Designing a minibinder against ribosome-binding factor A

The target was ribosome-binding factor A from the FCB group of bacteria.

Target sequence: MPSYRPESVGKAIQVALSEILHTETRDPGLSEVTITAVTMSRDLRTARVYISVMSGSVAQTEALERLMGAISFLRRALAQRVQLRHVPELVFAWDDSITQGARIEQLLNNLNT

Starting binder: DPEIEALIREAEARIARISPEDARLERSVLEDLKTGNFSPERARRLLRDLLMNIRTLEAFLAQ

Predicted structure:
């Protein structure tokens, strides 16, 4: 049986979902979506999927609309790529960690100088 | 459209129980729905999907 640690399951789902978006969807609007992290609930039944979209706010809502409408497809494709006891329910979240990570890194560098 | 307004009210009520940081995405989508130029069919579809997303978020946060 694969690892049941939430962190390991989250990484496997992140990789699988990224591949599904790039190889199994024909929707060019979804090609602008990057999955940056996946956080699992403790019971592994729910996954919070962090996303980034390169376009502006209107494109963000359109991308989310397409993602939320595709959840059943994504869960089915996920079931074929990752061995899971339960395919989790998916909930999306904005990821500003790239911006936050750069800011934190800058702050840490300033403290060391 | 009374159905759309009822769905918006439901989404607002449920989001109000969640911190702004945790529901940032859902609040953004709902705001775009309220101020944007959506057809009724598109708005209903998006609102139903949003309410499903909110339900899943509530389950995630309750762990």
């Amino acid at each position: 049986m694969p690892s049941y640690r939430p962190e390991s399951v989250g990484k496997a789902i992140q990789v699988a979902l990224s591949e599904i978006l790039h190889t199994e969807t024909r929707d060019p609007g979804l090609s602008e979506v990057t999955i940056t992290a996946v956080t699992m609930s403790r019971d592994l039944r729910t996954a919070r999927v962090y996303i980034s979209v390169m376009s502006g706010s209107v494109a963000q809502t359109e991308a989310l609309e397409r993602l939320m409408g595709a959840i059943s497809f994504l869960r089915r494709a996920l079931a074929q790529r990752v061995q899971l006891r339960h395919v989790p329910e998916l909930v999306f979240a904005w990821d500003d960690s790239i911006t936050q990570g750069a800011r934190i890194e800058q702050l840490l560098n300033n403290l060391n100088t | 459209d009374p159905e759309i307004e009822a769905l918006i009210r439901e989404a607002e009520a449920r989001i109000a129980r969640i911190s702004p940081e945790d529901a940032r995405l859902e609040r953004s989508v709902l705001e775009d729905l309220k101020t944007g130029n959506f057809s009724p069919e598109r708005a209903r579809r998006l609102l139903r999907d949003l309410l499903m997303n909110i339900r899943t978020l509530e389950a995630f946060l309750a762990q």

All structures and binding outcomes here were predicted from modeled interfaces, and none was measured.

Step 1 made three mutations in the starting binder, the initial reference: Glu26Ile and Asp32Tyr in helix 2, and Phe60Ser in helix 3. Glu26 grazed target Val91 and Phe92, Asp32 hydrogen-bonded to target Thr61, and Phe60 lay against target Thr39, Met40, Ser41, Thr46 and Arg48. Introducing them sharply lowered the predicted affinity, and no reliable pose emerged. Replacing a broad aromatic ring with serine was a plausible cause, but the three effects could not be separated.

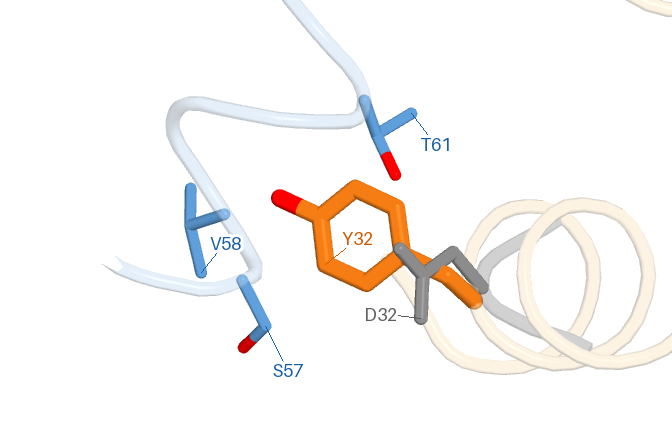
Asp32Tyr, overlaid on the reference pose near target Ser57, Val58 and Thr61, with the old side chain gray, the new one orange and target residues blue. Only one of the repeated predictions is pictured each time, with dashes for its possible hydrogen bonds; the discussion ignores those that don't recur across predictions.

Step 2 combined Arg24His, Arg42Val and Gln63Leu. Binder Arg24 lightly touched target Trp94 and Asp96, Arg42 in helix 3 formed a salt bridge with target Glu65, and the terminal Gln63 rested on target Ser41. Computationally, this binder bound much less favorably than the reference, with no dependable placement. Valine cannot form a salt bridge, which may have been part of the cost.

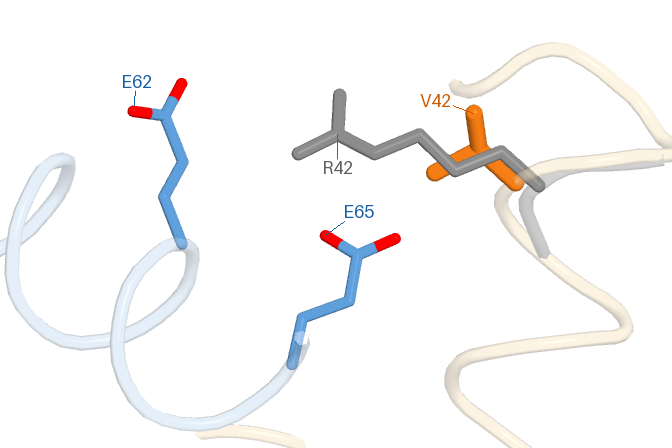
Arg42Val, overlaid on the reference pose beside target Glu62 and Glu65.

Step 3 tested Arg42Met alone, at the arginine that both lay against target Glu65 and paired with its charge. In the model, the variant fell far short of the reference. Methionine still touched Glu65, but the salt bridge was gone, and binder Phe60 lost contact with target Met40. Since methionine retains much of arginine's length, the positive charge was probably what mattered.

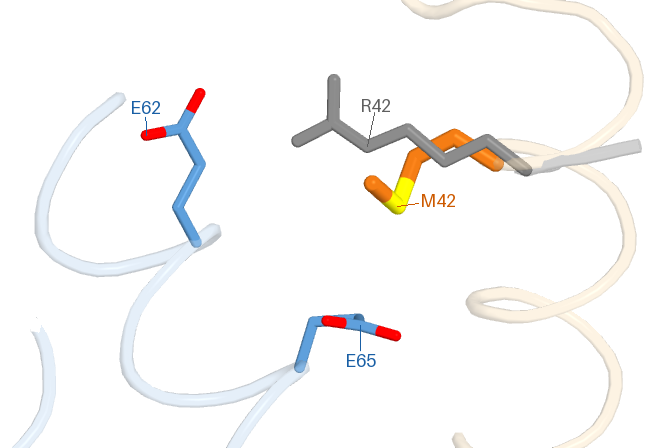
Arg42Met beside target Glu62 and Glu65.

Step 4 made Gln63Asn, shortening the binder residue that rested on target Ser41. The mutation left the predicted affinity about the same. Asparagine touched target Asp43 instead, so one small polar contact apparently substituted for another along this loop. The reference was retained.

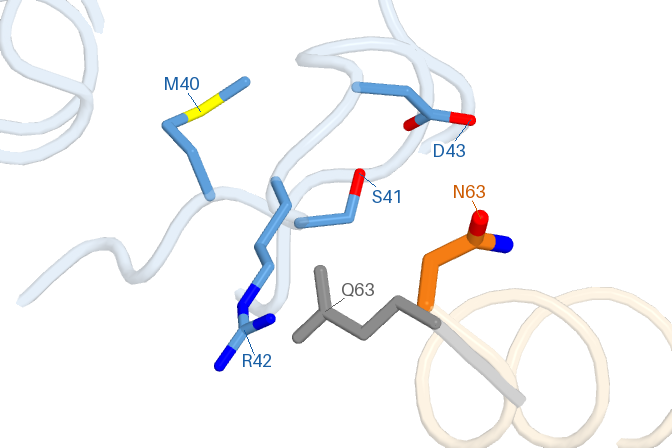
Gln63Asn near the target stretch from Met40 to Asp43.

Step 5 paired Leu25Phe with Ser28Val in helix 2. Binder Leu25 nestled against target Leu64, Phe92, Ala93 and Trp94, while Ser28 just brushed that tryptophan. The computed binding was far less favorable than the reference's. Phenylalanine kept only target Leu64 and Phe92, and valine made little contact. Binder Val29 and Leu50 reached target Met68, but binder Asp32 lost its hydrogen bond and approached the like charge of target Glu65. The bulkier pair may have pushed the helix out of register.

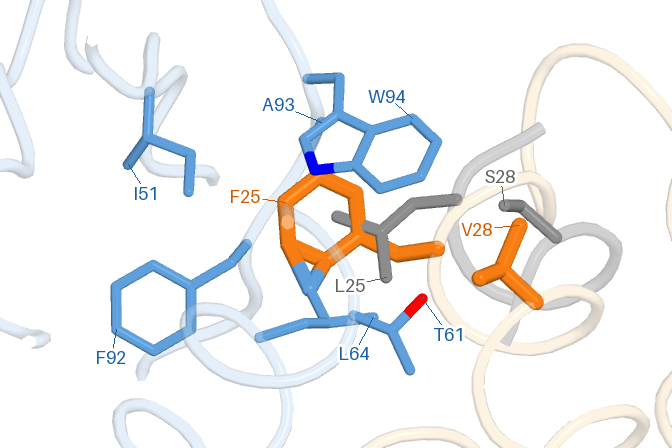
Leu25Phe and Ser28Val among target Thr61, Leu64, Phe92, Ala93 and Trp94.

Step 6 introduced Leu46Glu and Phe60Val in helix 3. Binder Leu46 lay against target Glu65, and Phe60 covered the patch around target Thr39 and Thr46. The variant was predicted to underperform the reference badly, and no convincing complex was found. Either mutation could have been responsible: glutamate would face another negative charge, and valine would cover much less surface than the ring.

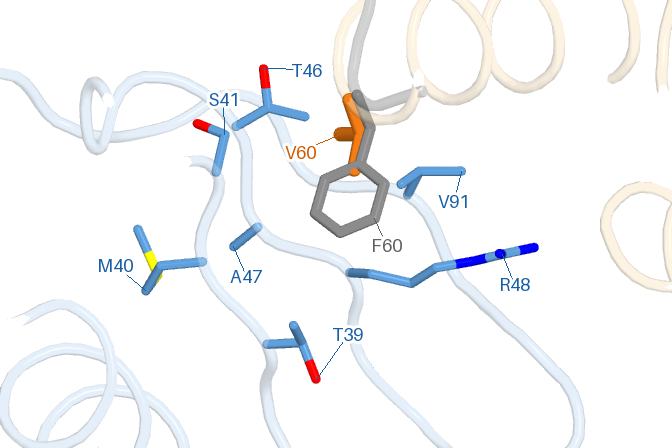
Phe60Val, overlaid on the reference pose near target Thr39, Met40, Ser41, Thr46 and Arg48.

Step 7 made Asp22Glu in helix 2, where the aspartate held target Arg48 through a salt bridge and a backbone hydrogen bond. Predicted affinity stayed roughly level. Glutamate preserved both interactions, and binder Gln63 added a backbone hydrogen bond with target Arg42. The flexible Arg48 side chain apparently accommodated either length of acid. The reference did not change.

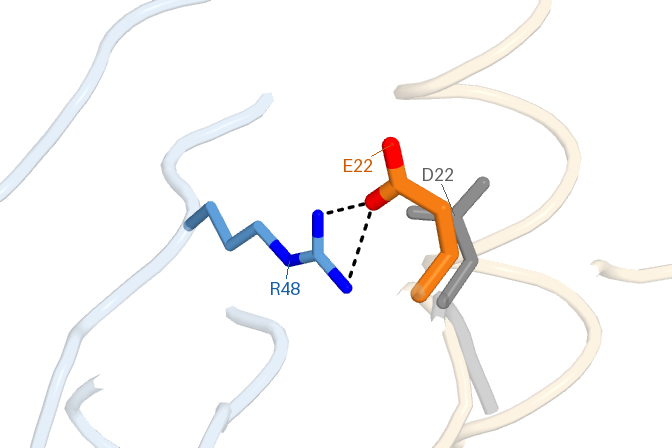
Asp22Glu beside target Arg48.

Step 8 combined Val29Ala in helix 2 with Ala59Val in helix 3. Binder Val29 touched target Leu64, and Ala59 grazed target Thr46. Computationally, the binder bound far less well than the reference. Its pose shifted, and neither new residue held a stable contact. Binder Glu26 took over the salt bridge to target Arg48 from Asp22, while binder Asn53 left target Met68. Removing bulk at one position and adding it at another may have unseated the helices.

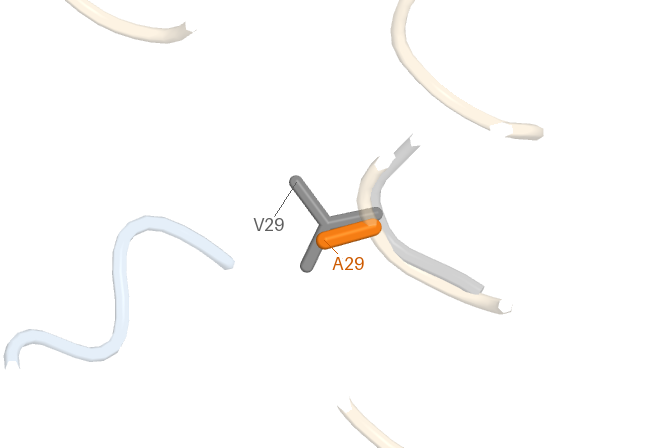
Val29Ala, with the old binder overlaid on the new pose and no target residue near enough to draw.

Step 9 made Glu26Phe, Arg42Asn and Asp49Leu. Binder Glu26 sat at the fringe of target Val91 and Phe92, Arg42 paired with target Glu65, and Asp49 in helix 3 touched target Met68. The modeled variant underperformed the reference and bound in a different pose. Phe26 met target Leu107 and Leu108, Leu49 met target Ile104, and Asn42 hydrogen-bonded to target Asp95 and Ser97. With the salt bridge removed, the new hydrophobic groups may have favored another surface, so this said little about their fit at the original site.

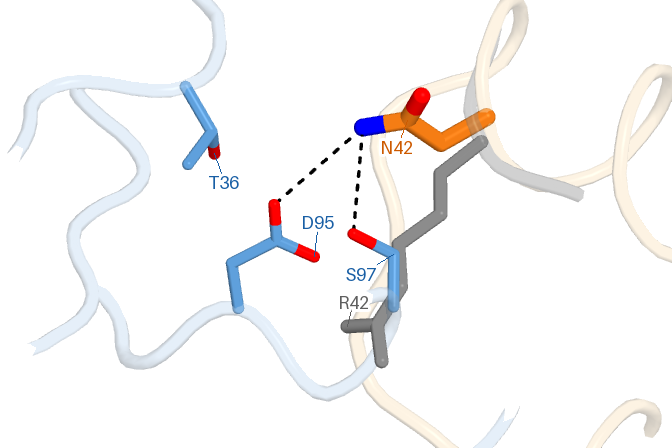
Arg42Asn near target Thr36, Asp95 and Ser97, with the old binder overlaid on the new pose.

Step 10 paired Leu25Pro with Leu46Phe, replacing the binder leucines that contacted the target's Phe92 and Trp94 patch and its Glu65, respectively. These mutations lowered the predicted affinity. Proline touched target Leu64 and Ala93 but neither aromatic ring, and Phe46 found no lasting contact. Binder Arg42 lost its salt bridge, and binder Asp32 again gave up its hydrogen bond and neared target Glu65. Proline's short reach and tendency to distort helices probably contributed.

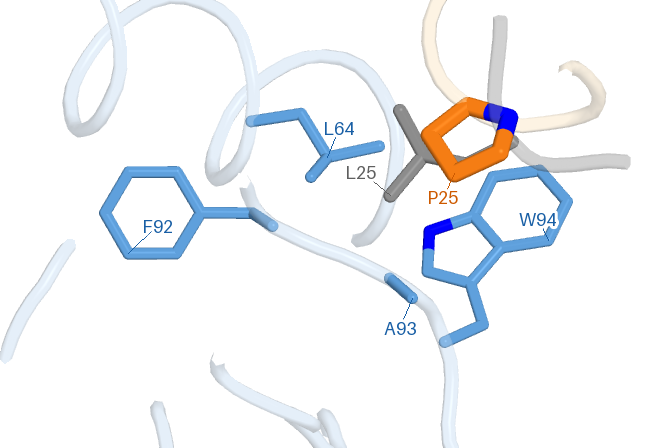
Leu25Pro beside target Leu64, Phe92, Ala93 and Trp94.

Step 11 combined Ile15Leu with Asp49Tyr. Binder Ile15, in helix 1, had no consistent target contact, and Asp49 touched target Met68. The computed binding compared favorably with the reference, and this variant became the new reference. Leu15 stayed out of the interface, while Tyr49 spread across target Glu65, Met68 and Gly69. Binder Ser28 gained a hydrogen bond to target Gln60, and binder Val29 and Phe38 reached target Thr61, although binder Asn53 left target Met68. Tyrosine was the likelier contributor, since a ring can lie flat over a helix where glycine leaves room, and an acid near Glu65 was removed. It was not tested alone, however.

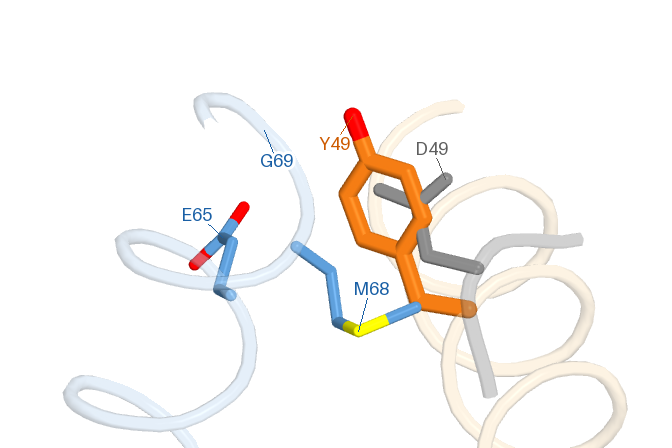
Asp49Tyr against target Glu65, Met68 and Gly69.

Step 12 tested Leu25Lys. In the new reference, this binder leucine contacted target Ile51, Leu64, Phe92, Ala93 and Trp94. The variant was predicted to perform far worse, and it could not be placed with confidence. Burying a charge among nonpolar groups is costly, which probably explained the result. Together with the phenylalanine and proline variants, this suggested a need for a hydrophobic side chain shaped like leucine.

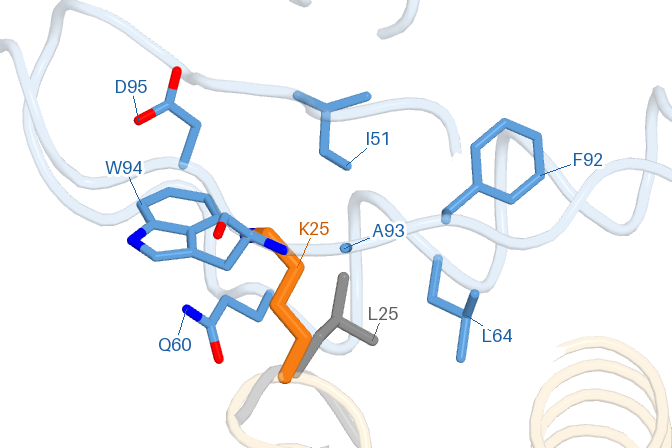
Leu25Lys, overlaid on the reference pose among target Ile51, Leu64, Phe92, Ala93 and Trp94.

Step 13 made Val29Glu and Leu46Asp. Binder Val29 now rested on target Gln60, Thr61 and Leu64, and Leu46 on target Thr61 and Glu65. Introducing the two acids greatly reduced the predicted affinity and left no trustworthy pose. Both replaced nonpolar contacts with negative charge on a target helix that already carried glutamates, so repulsion and the cost of shedding water were likely causes.

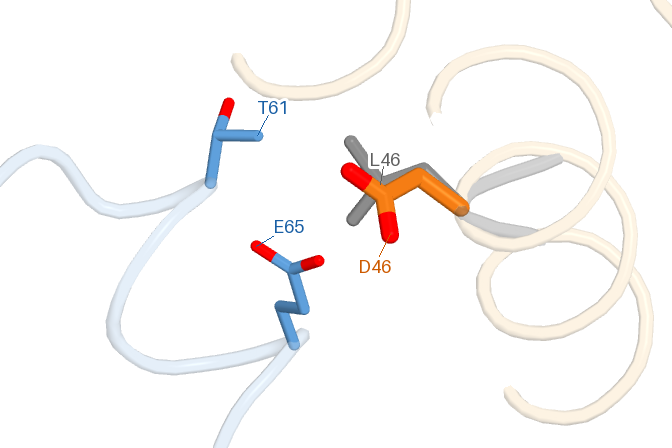
Leu46Asp, overlaid on the reference pose beside target Thr61 and Glu65.

Step 14 combined Asp32Tyr, Met52Ile and Leu57Tyr. Binder Asp32 hydrogen-bonded to target Thr61, while in helix 3 Met52 touched target Met68 and Leu57 skimmed target Arg48 and Val91. Computationally, the variant bound much less favorably than the reference. Tyr32 lay on target Val58 and Thr61 without the hydrogen bond, and Ile52 kept the Met68 contact. Tyr57 hydrogen-bonded to target Arg48, but binder Asp22 lost its salt bridge to that residue. Binder Phe38 and Asn53 also lost contacts. The tyrosines may have displaced more valuable interactions than they supplied.

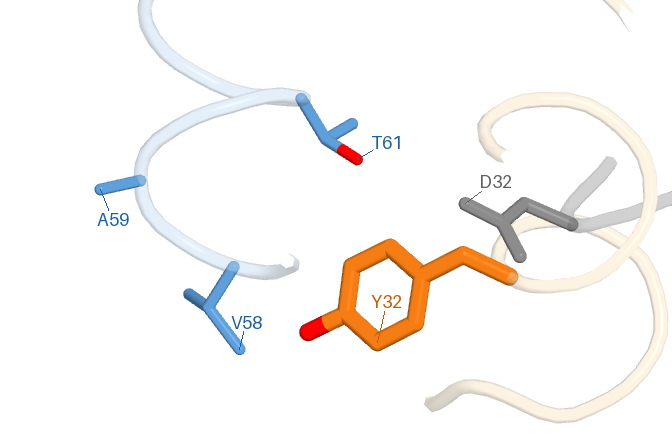
Asp32Tyr near target Val58, Ala59 and Thr61.

Step 15 made Asn53Gln alone in helix 3. The binder's asparagine touched target Leu64 and Val91 and hydrogen-bonded to the backbone of target Phe92. The modeled variant outperformed the reference and replaced it. Glutamine kept that hydrogen bond and lay against target Val91 and Phe92. The contacts changed too little to explain the gain fully, but the longer side chain may have reached the strand more comfortably, and glutamine generally suits a helix better than asparagine.

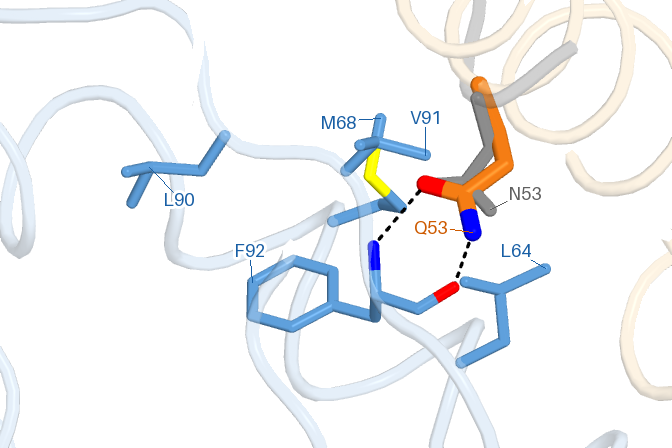
Asn53Gln among target Leu64, Met68, Leu90, Val91 and Phe92.

Step 16 combined Asp22Glu, Met52Glu and Thr56Ile. Binder Asp22 paired with target Arg48, Met52 touched target Met68, and Thr56 in helix 3 rested on target Glu89 and Val91. Introducing these raised the predicted affinity, and all three were kept. Glu22 retained the salt bridge but not the backbone hydrogen bond. Glu52 still touched Met68, though it sat near the like charge of Glu89. Ile56 extended the threonine's contacts to target Thr46 and Leu90, and binder Gln53 shifted its packing from target Phe92 to Leu64 and Met68. Since Asp22Glu had been neutral earlier and Glu52 brought possible repulsion, the larger nonpolar surface of isoleucine was the likeliest source of the gain, although no variant isolated it.

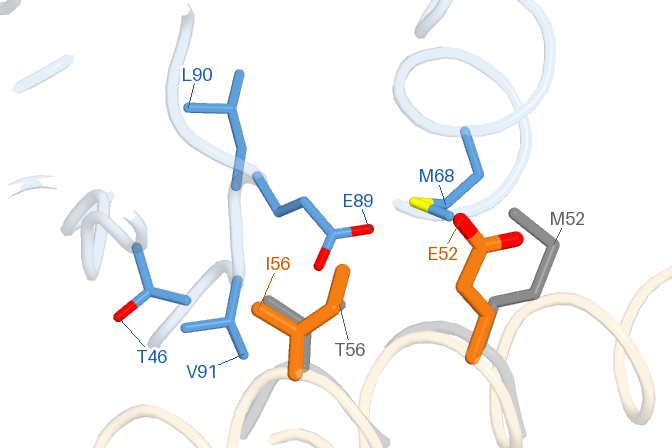
Thr56Ile and Met52Glu near target Thr46, Met68, Glu89, Leu90 and Val91.

This variant was the best design overall. It carried Ile15Leu, Asp22Glu, Asp49Tyr, Met52Glu, Asn53Gln and Thr56Ile, had a confidently modeled interface, and was predicted to bind far better than the starting binder.

Final binder: DPEIEALIREAEARLARISPEEARLERSVLEDLKTGNFSPERARRLLRYLLEQIRILEAFLAQ

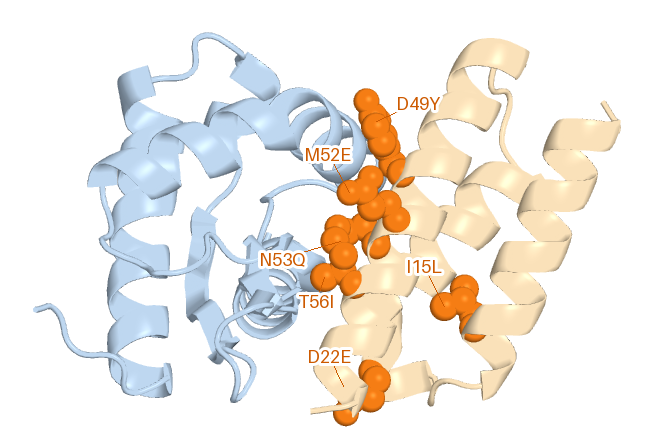
The final complex, with the target pale blue, the binder pale orange and the side chains that differ from the start as orange spheres.

For this target, the predictions favored a nonpolar core supplied by binder helices 2 and 3. On helix 2, that meant leucine at 25 against target Phe92 and Trp94, and valine at 29 against target Thr61 and Leu64. On helix 3, it meant leucine at 46 by target Thr61 and Glu65, tyrosine at 49 over target Met68 and Gly69, isoleucine at 56 on target Val91 and its neighbors, and phenylalanine at 60 on the patch around target Thr39 and Thr46. Of these positions, only 25 was tested alone.

Around that core, the predictions favored matched polar groups: glutamine at binder position 53 for the backbone of target Leu90 and Phe92, arginine at 42 for target Glu65, either acid at 22 for target Arg48, and aspartate at 32 for target Thr61. Position 63 accepted either amide. They disfavored a charge at 25 and loss of the positive charge at 42. With less certainty, since these came in combinations, they also disfavored acids at 29 or 46, small residues at 29 or 60, proline at 25, and aromatic rings at 25, 32, 46 or 57.